Researcher: The target is the head-tail adaptor protein from Pediococcus: MKGINYSRLDFKIELGNQELTNKVNPNTGERVSDFVAKRKIWAAQWSFTVNQNLSLQGLGIKNAVGFVIRHKSLIEQYTYVKYGSELYRIQNIDVDDGSQSNGFDLITCTKEVINHA

The starting antibody Fv is: VH: QVQLVQSGAEVKKPGSSVKVSCKASGGTFRNYAISWVRQAPGQGLEWMGGILLYLGATNYAQKFQGRVTITADESTSTAYMELSSLRSEDTAVYYCARHDGLFGPRISSTKFDLGIWGQGTTVTVSS VL: QSALTQPASVSASPGQSITISCTGTSSDIGRLNLVSWYQQHPGKAPKLLIFDVNQRASGVSHRFSGSKSGNTASLTISGLQAEDEADYYCASSTLTMRQVFGTGTKVTVL

In silico complex, binder last:
Amino acid sequence: MKGINYSRLDFKIELGNQELTNKVNPNTGERVSDFVAKRKIWAAQWSFTVNQNLSLQGLGIKNAVGFVIRHKSLIEQYTYVKYGSELYRIQNIDVDDGSQSNGFDLITCTKEVINHA
Amino acid sequence: QVQLVQSGAEVKKPGSSVKVSCKASGGTFRNYAISWVRQAPGQGLEWMGGILLYLGATNYAQKFQGRVTITADESTSTAYMELSSLRSEDTAVYYCARHDGLFGPRISSTKFDLGIWGQGTTVTVSS
Amino acid sequence: QSALTQPASVSASPGQSITISCTGTSSDIGRLNLVSWYQQHPGKAPKLLIFDVNQRASGVSHRFSGSKSGNTASLTISGLQAEDEADYYCASSTLTMRQVFGTGTKVTVL
Repeated sequence: MKGINYSRLDFKIELGNQELTNKVNPNTGERVSDFVAKRKIWAAQWSFTVNQNLSLQGLGIKNAVGFVIRHKSLIEQYTYVKYGSELYRIQNIDVDDGSQSNGFDLITCTKEVINHA
Repeated sequence: QVQLVQSGAEVKKPGSSVKVSCKASGGTFRNYAISWVRQAPGQGLEWMGGILLYLGATNYAQKFQGRVTITADESTSTAYMELSSLRSEDTAVYYCARHDGLFGPRISSTKFDLGIWGQGTTVTVSS
Repeated sequence: QSALTQPASVSASPGQSITISCTGTSSDIGRLNLVSWYQQHPGKAPKLLIFDVNQRASGVSHRFSGSKSGNTASLTISGLQAEDEADYYCASSTLTMRQVFGTGTKVTVL
């Protein structure tokens, strides 16, 4: 299977972290945190079954959203996914346990209540 | 009925490779995942790896990383497992099995239980 | 990857009930409700009995039931019959199709 399988990852997501900016909240005087993208990668949506969602709720992960990517090293350092105008907090990453293998990772997220474009 | 039909038994020498095929009939092949599980004589089941057919992406058990290659041919609905650098302890029955869930656009029913199994392929590694 | 721990063998008379344990860790059995049970008769491929801890596969007798508490899953076979004599394996799955099988339990019907 060549090339065709990569085209089936048909949208991009951004991986990154919340970082302090030079912007200041005029009401509090504190510096504003904002999402800073570090990587942009192709993904597909992973949909969980009802029983999988119940299991995830037992772990405190409600209304989970999954993203599947080709395996990438060093993605454990990121805590947020941005897709379109939505920001998601990474709750878990199920990774291929071989760092050099041609595998895939599953990123389990929850929607963040504070969104930035 | 969906069936997985595997290639026939093989006798191999140490240091060689074996490639086992697993042909699926029925259903939409590209929307499933296929795993390979082996069982040495008198021993339990051991997961070797799998392929998510829609993506062509593979995951392998650490024990087999570097020796196992799992591929598939969507046009023939066939998955393959190749194990290289064979040793006598690789003597086993090798099963392919299909995960029950589906993966693809607008599909929300991916499951990981192995509901359909091939008949098994005996691989014997001896001098 | 460590196998899940099962008793090597369990035996009982026809009509009795047996329970097979499957013990893992908080990172497999204890993490998600992705636990399955397989039956294997000699010379045959495994057959799925139970998925998602306690859901019976299509065509599986209601005599088979599954449960989980903490890091231990259990398969119960009630009304034991001669054809239940087989090897039984649990498995814990990840959301990326990885499987960890138990060590297997031989059930003998006396």

Modeller: All structures here are computer-generated, and the effects on binding are predicted from them, not measured.

Researcher: Numbering each chain sequentially, what does heavy-chain Asn59 to Arg do in CDR-H2?

Modeller: Predicted binding is improved, and this candidate becomes the parent sequence. The starting antibody has no reliable placement on the target. Now Arg59 forms a salt bridge with target Asp94, hydrogen-bonds to the backbone of target Asp94 and Phe104, and rests against target Asp96 and Phe104. A long, positive side chain seems to suit this acidic patch.

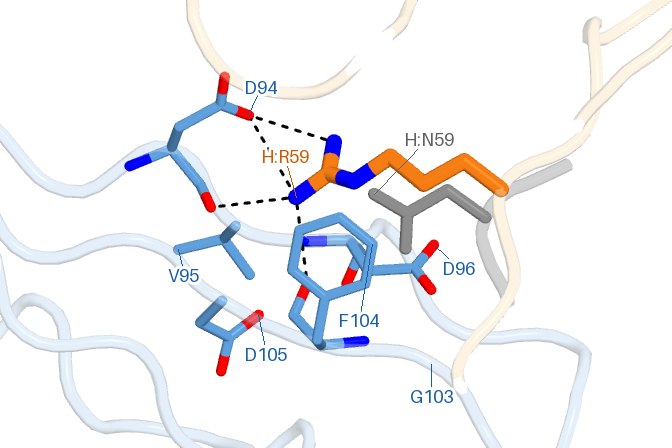
Heavy-chain Asn59 to Arg, with the old side chain gray, the new one orange, and target residues including Asp94, Asp96 and Phe104 blue. These views use one predicted model apiece and draw its polar contacts as dashes; only those that persist from model to model count as bonds in the text.

Researcher: What about heavy-chain Leu52 to Trp, in the same loop?

Modeller: Predicted affinity decreases sharply, so Leu stays. It sits against target Trp46, whereas the Trp candidate has no dependable binding arrangement. The indole may be too bulky here.

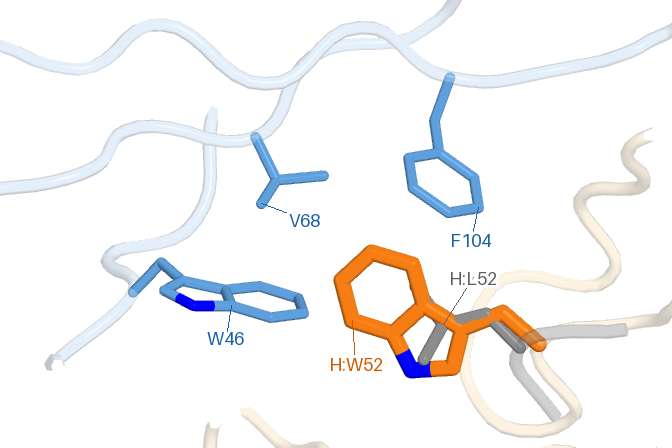
Heavy-chain Leu52 to Trp, near target Trp46, Val68 and Phe104.

Researcher: And heavy-chain Ala57 to Leu, also in CDR-H2?

Modeller: The modelled interaction gets much stronger, and the edit joins the parent sequence. Ala touches only target Phe104, while Leu also reaches target Asn102. The larger hydrophobic side chain probably fills space beside the aromatic ring, outweighing a lost contact between heavy-chain Leu55 and target Val68.

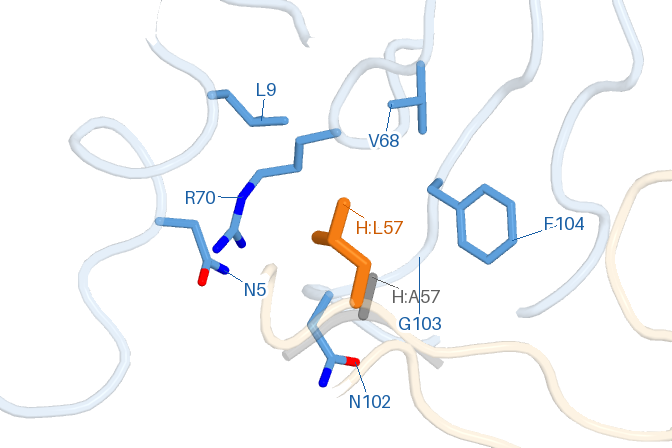
Heavy-chain Ala57 to Leu, near target Leu9, Asn102 and Phe104.

Researcher: How does nearby heavy-chain Tyr54 to Glu fare?

Modeller: Predicted binding is essentially unchanged, and Tyr is kept. Tyr lies against target Arg8 and hydrogen-bonds to it through its own backbone; Glu meets target Ser7 instead. New hydrogen bonds, from heavy-chain Thr58 to target Asn102 and heavy-chain Thr110 to target Ser47, may compensate.

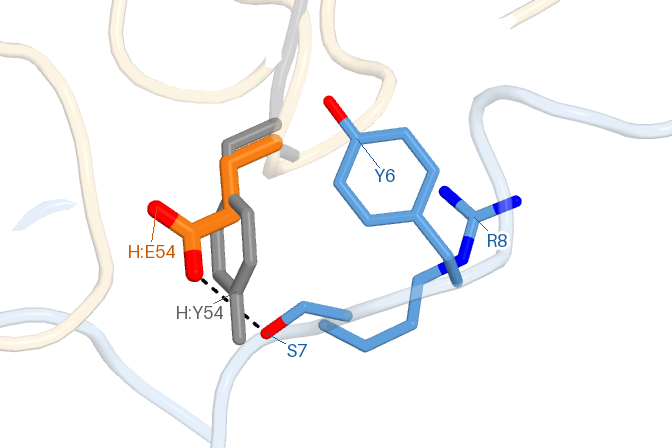
Heavy-chain Tyr54 to Glu, near target Tyr6, Ser7 and Arg8.

Researcher: What happens with light-chain Asp52 to Leu, in CDR-L2?

Modeller: The modelled interaction gets much weaker, so the edit is dropped. Asp contacts and hydrogen-bonds to target Asn51. Leu's side chain cannot make that bond and only grazes the residue, suggesting that this spot prefers a polar partner.

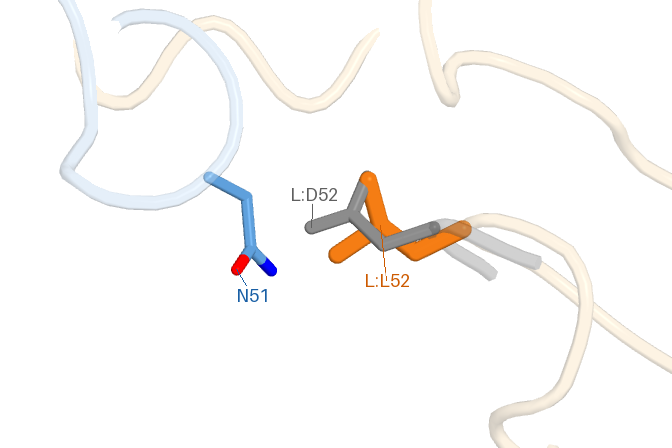
Light-chain Asp52 to Leu, beside target Asn51.

Researcher: Suppose heavy-chain Leu55 to Lys, in CDR-H2, comes with light-chain Leu34 to Gly, in CDR-L1?

Modeller: Predicted binding is greatly reduced, and both leucines stay. In the parent sequence, heavy-chain Leu55 touches target Arg8 and light-chain Leu34 touches target Gln52. This candidate cannot be placed with confidence. Lys might repel the arginine, and Gly removes a packing side chain, but their effects cannot be separated.

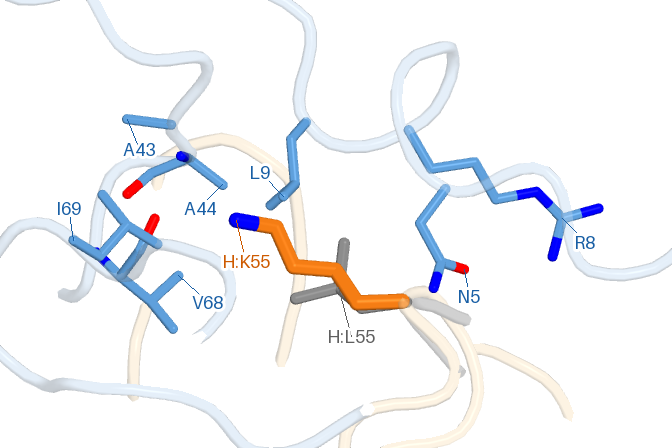
Heavy-chain Leu55 to Lys, overlaid on the parent sequence's pose near target Arg8, Leu9 and Ala44.

Researcher: What does heavy-chain Leu53 to Asn do?

Modeller: Predicted affinity holds about level, so the parent sequence stands. Neither residue makes a consistent target contact from this CDR-H2 position. Hydrogen bonds appear from heavy-chain Thr58 to target Asn102 and heavy-chain Val68 to target Gln100, without evident benefit.

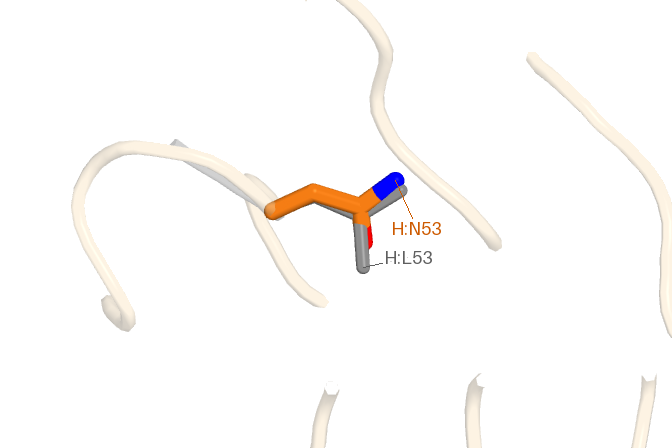
Heavy-chain Leu53 to Asn, with no target residue close enough to show.

Researcher: And light-chain Leu95 to Ala, in CDR-L3?

Modeller: There is a large decrease in predicted affinity, and Leu is retained. It nestles against target Phe48, Gln52 and Leu56, whereas Ala merely brushes target Trp46 and Leu106. A methyl group probably leaves this mostly hydrophobic patch underfilled. Hydrogen bonds from heavy-chain Thr58 to target Asn102 and light-chain Asn33 to target Ser55 also disappear.

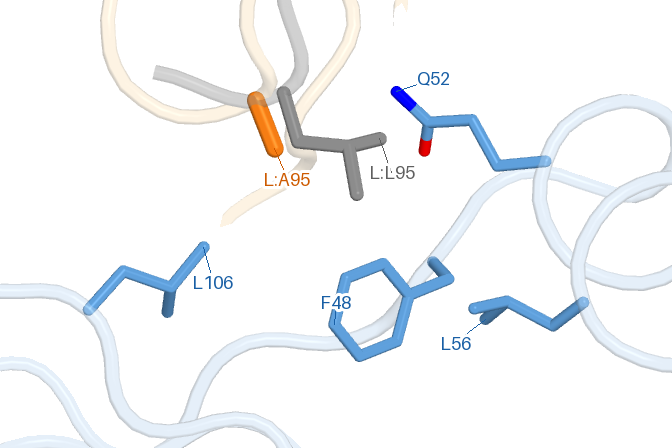
Light-chain Leu95 to Ala, near target Phe48, Gln52, Leu56 and Leu106.

Researcher: How about heavy-chain Leu55 to Gln together with light-chain Leu34 to Thr?

Modeller: Predicted binding is reduced, so neither is kept. Gln trades contact with target Arg8 for contact with target Leu9 and a backbone hydrogen bond to target Ser7, while Thr loses hold of target Gln52. CDR-H3 gains hydrogen bonds to target Gln45, but heavy-chain Leu52 and Phe103 come away from target Trp46. Lost packing may outweigh the new bonds, though neither edit can be blamed alone.

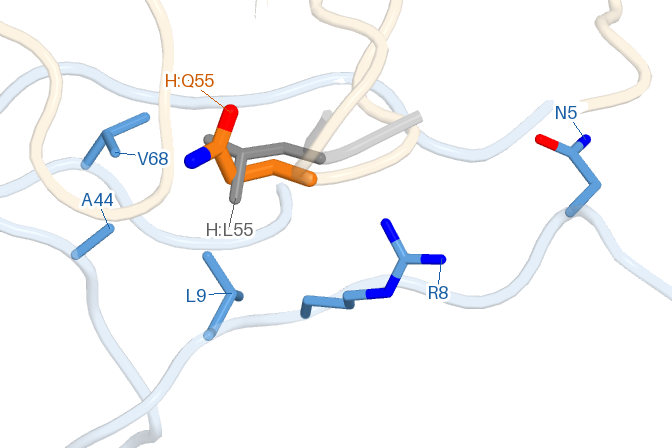
Heavy-chain Leu55 to Gln, near target Arg8, Leu9 and Ala44.

Researcher: What comes of heavy-chain Thr58 to Tyr, in CDR-H2?

Modeller: It makes the modelled interaction far weaker, and Thr remains. Thr fits against target Asn102, hydrogen-bonding through both backbone and side chain. Tyr only skims that residue and its surroundings, so the large ring probably prevents the close approach those bonds need.

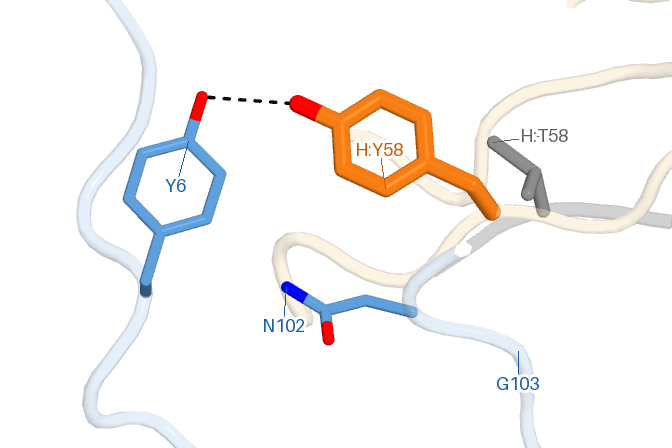
Heavy-chain Thr58 to Tyr, near target Tyr6, Asn102 and Gly103.

Researcher: And heavy-chain Leu53 to Arg?

Modeller: Predicted affinity decreases steeply, so Leu stays. It has no regular partner on the target, yet with Arg the antibody's placement becomes uncertain. The contacts do not explain this. Since Asn is tolerated, Arg's charge or length may be responsible.

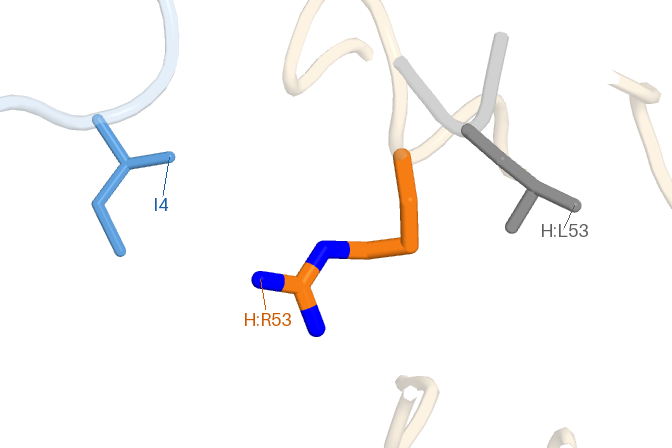
Heavy-chain Leu53 to Arg, near target Ile4.

Researcher: How does heavy-chain Leu52 to Tyr compare with the parent sequence?

Modeller: Predicted binding is much reduced, and the candidate is set aside. Leu now touches both target Trp46 and Phe104, while Tyr keeps neither contact. Heavy-chain Thr58 and Arg59 also lose hydrogen bonds to target Asn102 and Asp94, respectively. Together with the Trp result, this suggests there is little room for a large aromatic.

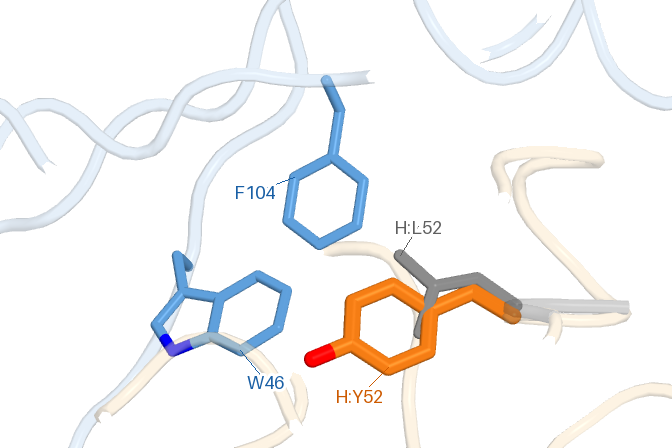
Heavy-chain Leu52 to Tyr, beside target Trp46 and Phe104.

Researcher: What about heavy-chain Lys111 to Arg, in CDR-H3, with light-chain Leu95 to Phe?

Modeller: Predicted affinity increases, and both edits enter the parent sequence. Phe keeps Leu's contacts with target Phe48, Gln52 and Leu56 and adds target Leu106. Lys only just reaches target Thr49 and Gln52, and Arg has no lasting contact. Fuller hydrophobic packing by Phe is a plausible cause, but no candidate isolates it. Heavy-chain Thr58 and Val68 also gain hydrogen bonds, while light-chain Asp52 loses its bond to target Asn51, so that bond appears dispensable here.

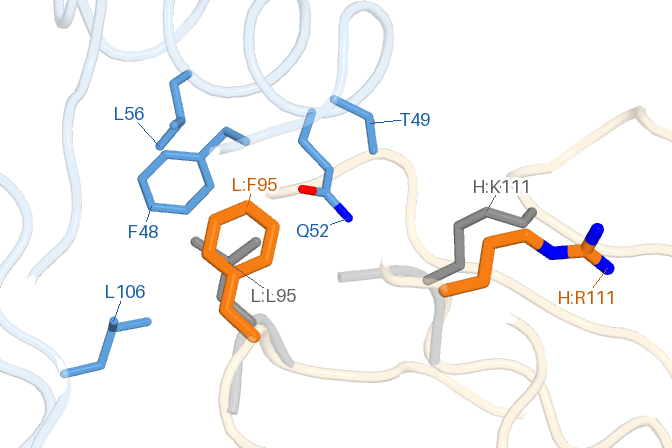
Light-chain Leu95 to Phe and heavy-chain Lys111 to Arg, with target Phe48, Thr49, Gln52, Leu56 and Leu106.

Researcher: What does heavy-chain Leu57 to Ala, the starting residue, do in this setting?

Modeller: The modelled interaction gets much weaker, so Leu is kept. It spans target Leu9, Asn102 and Phe104, of which Ala reaches only Phe104. Among other losses, heavy-chain Arg59 gives up a salt bridge to target Asp96, and a new one between light-chain Arg98 and target Asp97 apparently cannot compensate. Leu may help seat the whole loop.

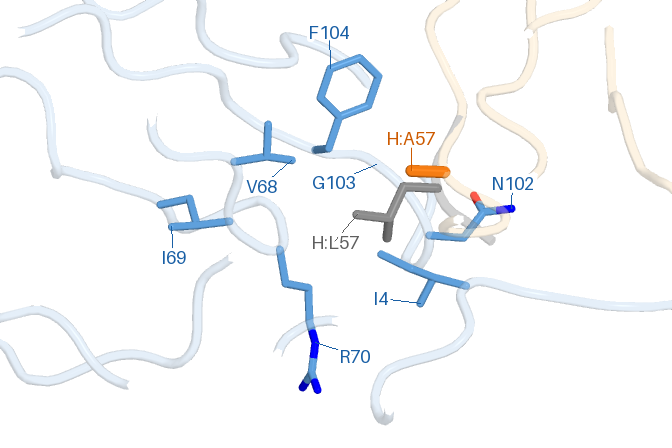
Heavy-chain Leu57 to Ala, near target Val68, Asn102 and Phe104.

Researcher: And heavy-chain Ile107 to Gly with heavy-chain Phe112 to Val, both in CDR-H3?

Modeller: Predicted binding is about the same, and neither is adopted. Both original side chains lean on target Trp46, and both contacts go, with Val just grazing target Gln52. Gly still hydrogen-bonds to target Ser47 through its backbone, and light-chain Asp52 regains its bond to target Asn51, which may cushion the loss.

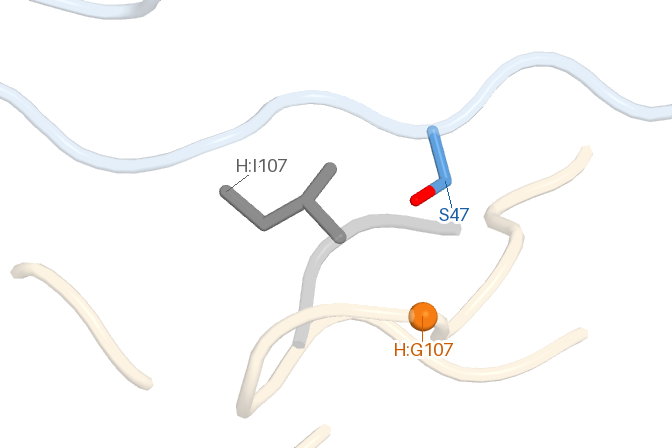
Heavy-chain Ile107 to Gly beside target Ser47, with the earlier binder overlaid on the new pose.

Researcher: What if heavy-chain Phe112 to Val is paired with heavy-chain Leu55 to Phe?

Modeller: Predicted affinity hardly moves, leaving the parent sequence in place. Phe55 preserves Leu's contacts with target Arg8, Leu9 and Ala44 and adds target Val68, while Val112 again gives up target Trp46. Both edits could be neutral, or a gain and a loss could cancel.

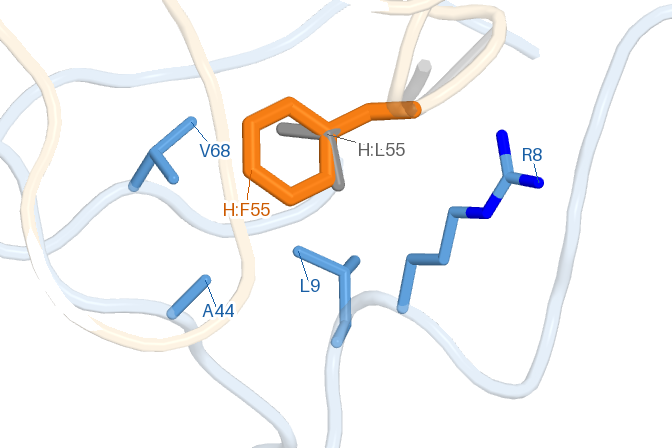
Heavy-chain Leu55 to Phe, near target Arg8, Leu9, Ala44 and Val68.

Researcher: How does heavy-chain Thr110 to Met, in CDR-H3, fare?

Modeller: The modelled interaction is about as strong as before, so Thr stays. Met keeps the contact with target Trp46 and the backbone hydrogen bond to target Gln52, but lacks Thr's side-chain bond to that glutamine. The hydroxyl may matter little, or a new contact between heavy-chain Ser108 and target Ser47 may offset its loss.

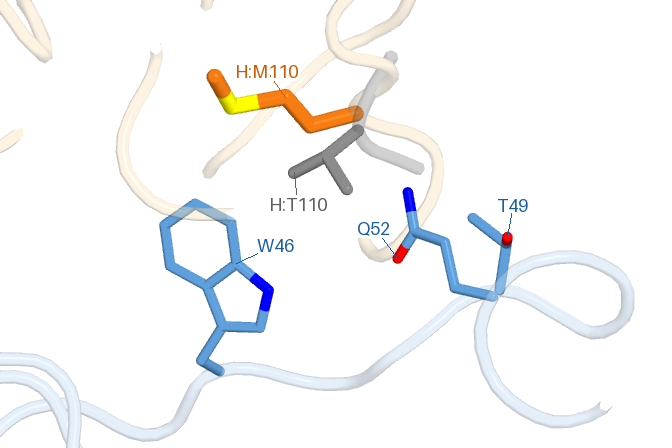
Heavy-chain Thr110 to Met, near target Trp46, Thr49 and Gln52.

Researcher: Which design is best overall?

Modeller: It carries heavy-chain Asn59 to Arg, Ala57 to Leu and Lys111 to Arg, plus light-chain Leu95 to Phe. Predicted binding is greatly improved over the start, and the interface is modelled with confidence.

Its sequence is: VH: QVQLVQSGAEVKKPGSSVKVSCKASGGTFRNYAISWVRQAPGQGLEWMGGILLYLGLTRYAQKFQGRVTITADESTSTAYMELSSLRSEDTAVYYCARHDGLFGPRISSTRFDLGIWGQGTTVTVSS VL: QSALTQPASVSASPGQSITISCTGTSSDIGRLNLVSWYQQHPGKAPKLLIFDVNQRASGVSHRFSGSKSGNTASLTISGLQAEDEADYYCASSTFTMRQVFGTGTKVTVL

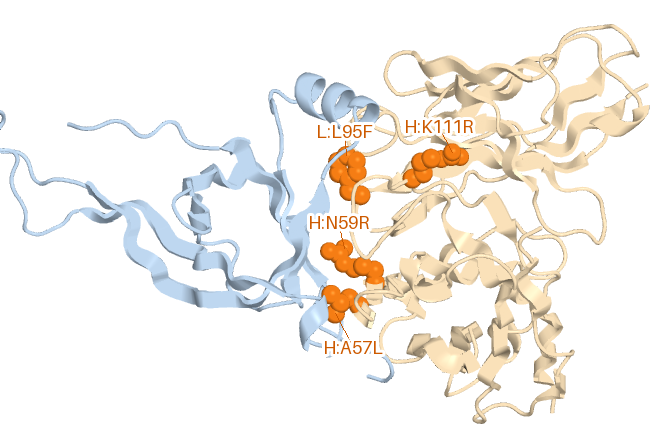
The whole final complex, with the target pale blue, the binder pale orange and the side chains that differ from the start as orange spheres.

Researcher: What does this target want from a binder?

Modeller: The predictions favor a closely fitted CDR-H2. On the heavy chain, that means positive Arg59 facing target Asp94 and Asp96, medium-sized aliphatic Leu52 and Leu57 around target Phe104, and small, polar Thr58 bonding to target Asn102. They also favor a substantial hydrophobic residue at light-chain position 95, against target Phe48, Leu56 and Leu106, and Asp over Leu at light-chain position 52. CDR-H3 covers target Trp46 but tolerates the edits seen at heavy-chain positions 107, 110 and 112.

They disfavor large aromatics at heavy-chain positions 52 and 58, Arg at heavy-chain position 53, and Ala at heavy-chain position 57 or light-chain position 95. Keeping heavy-chain position 55 and light-chain position 34 hydrophobic also looks preferable, though that evidence comes only from paired edits.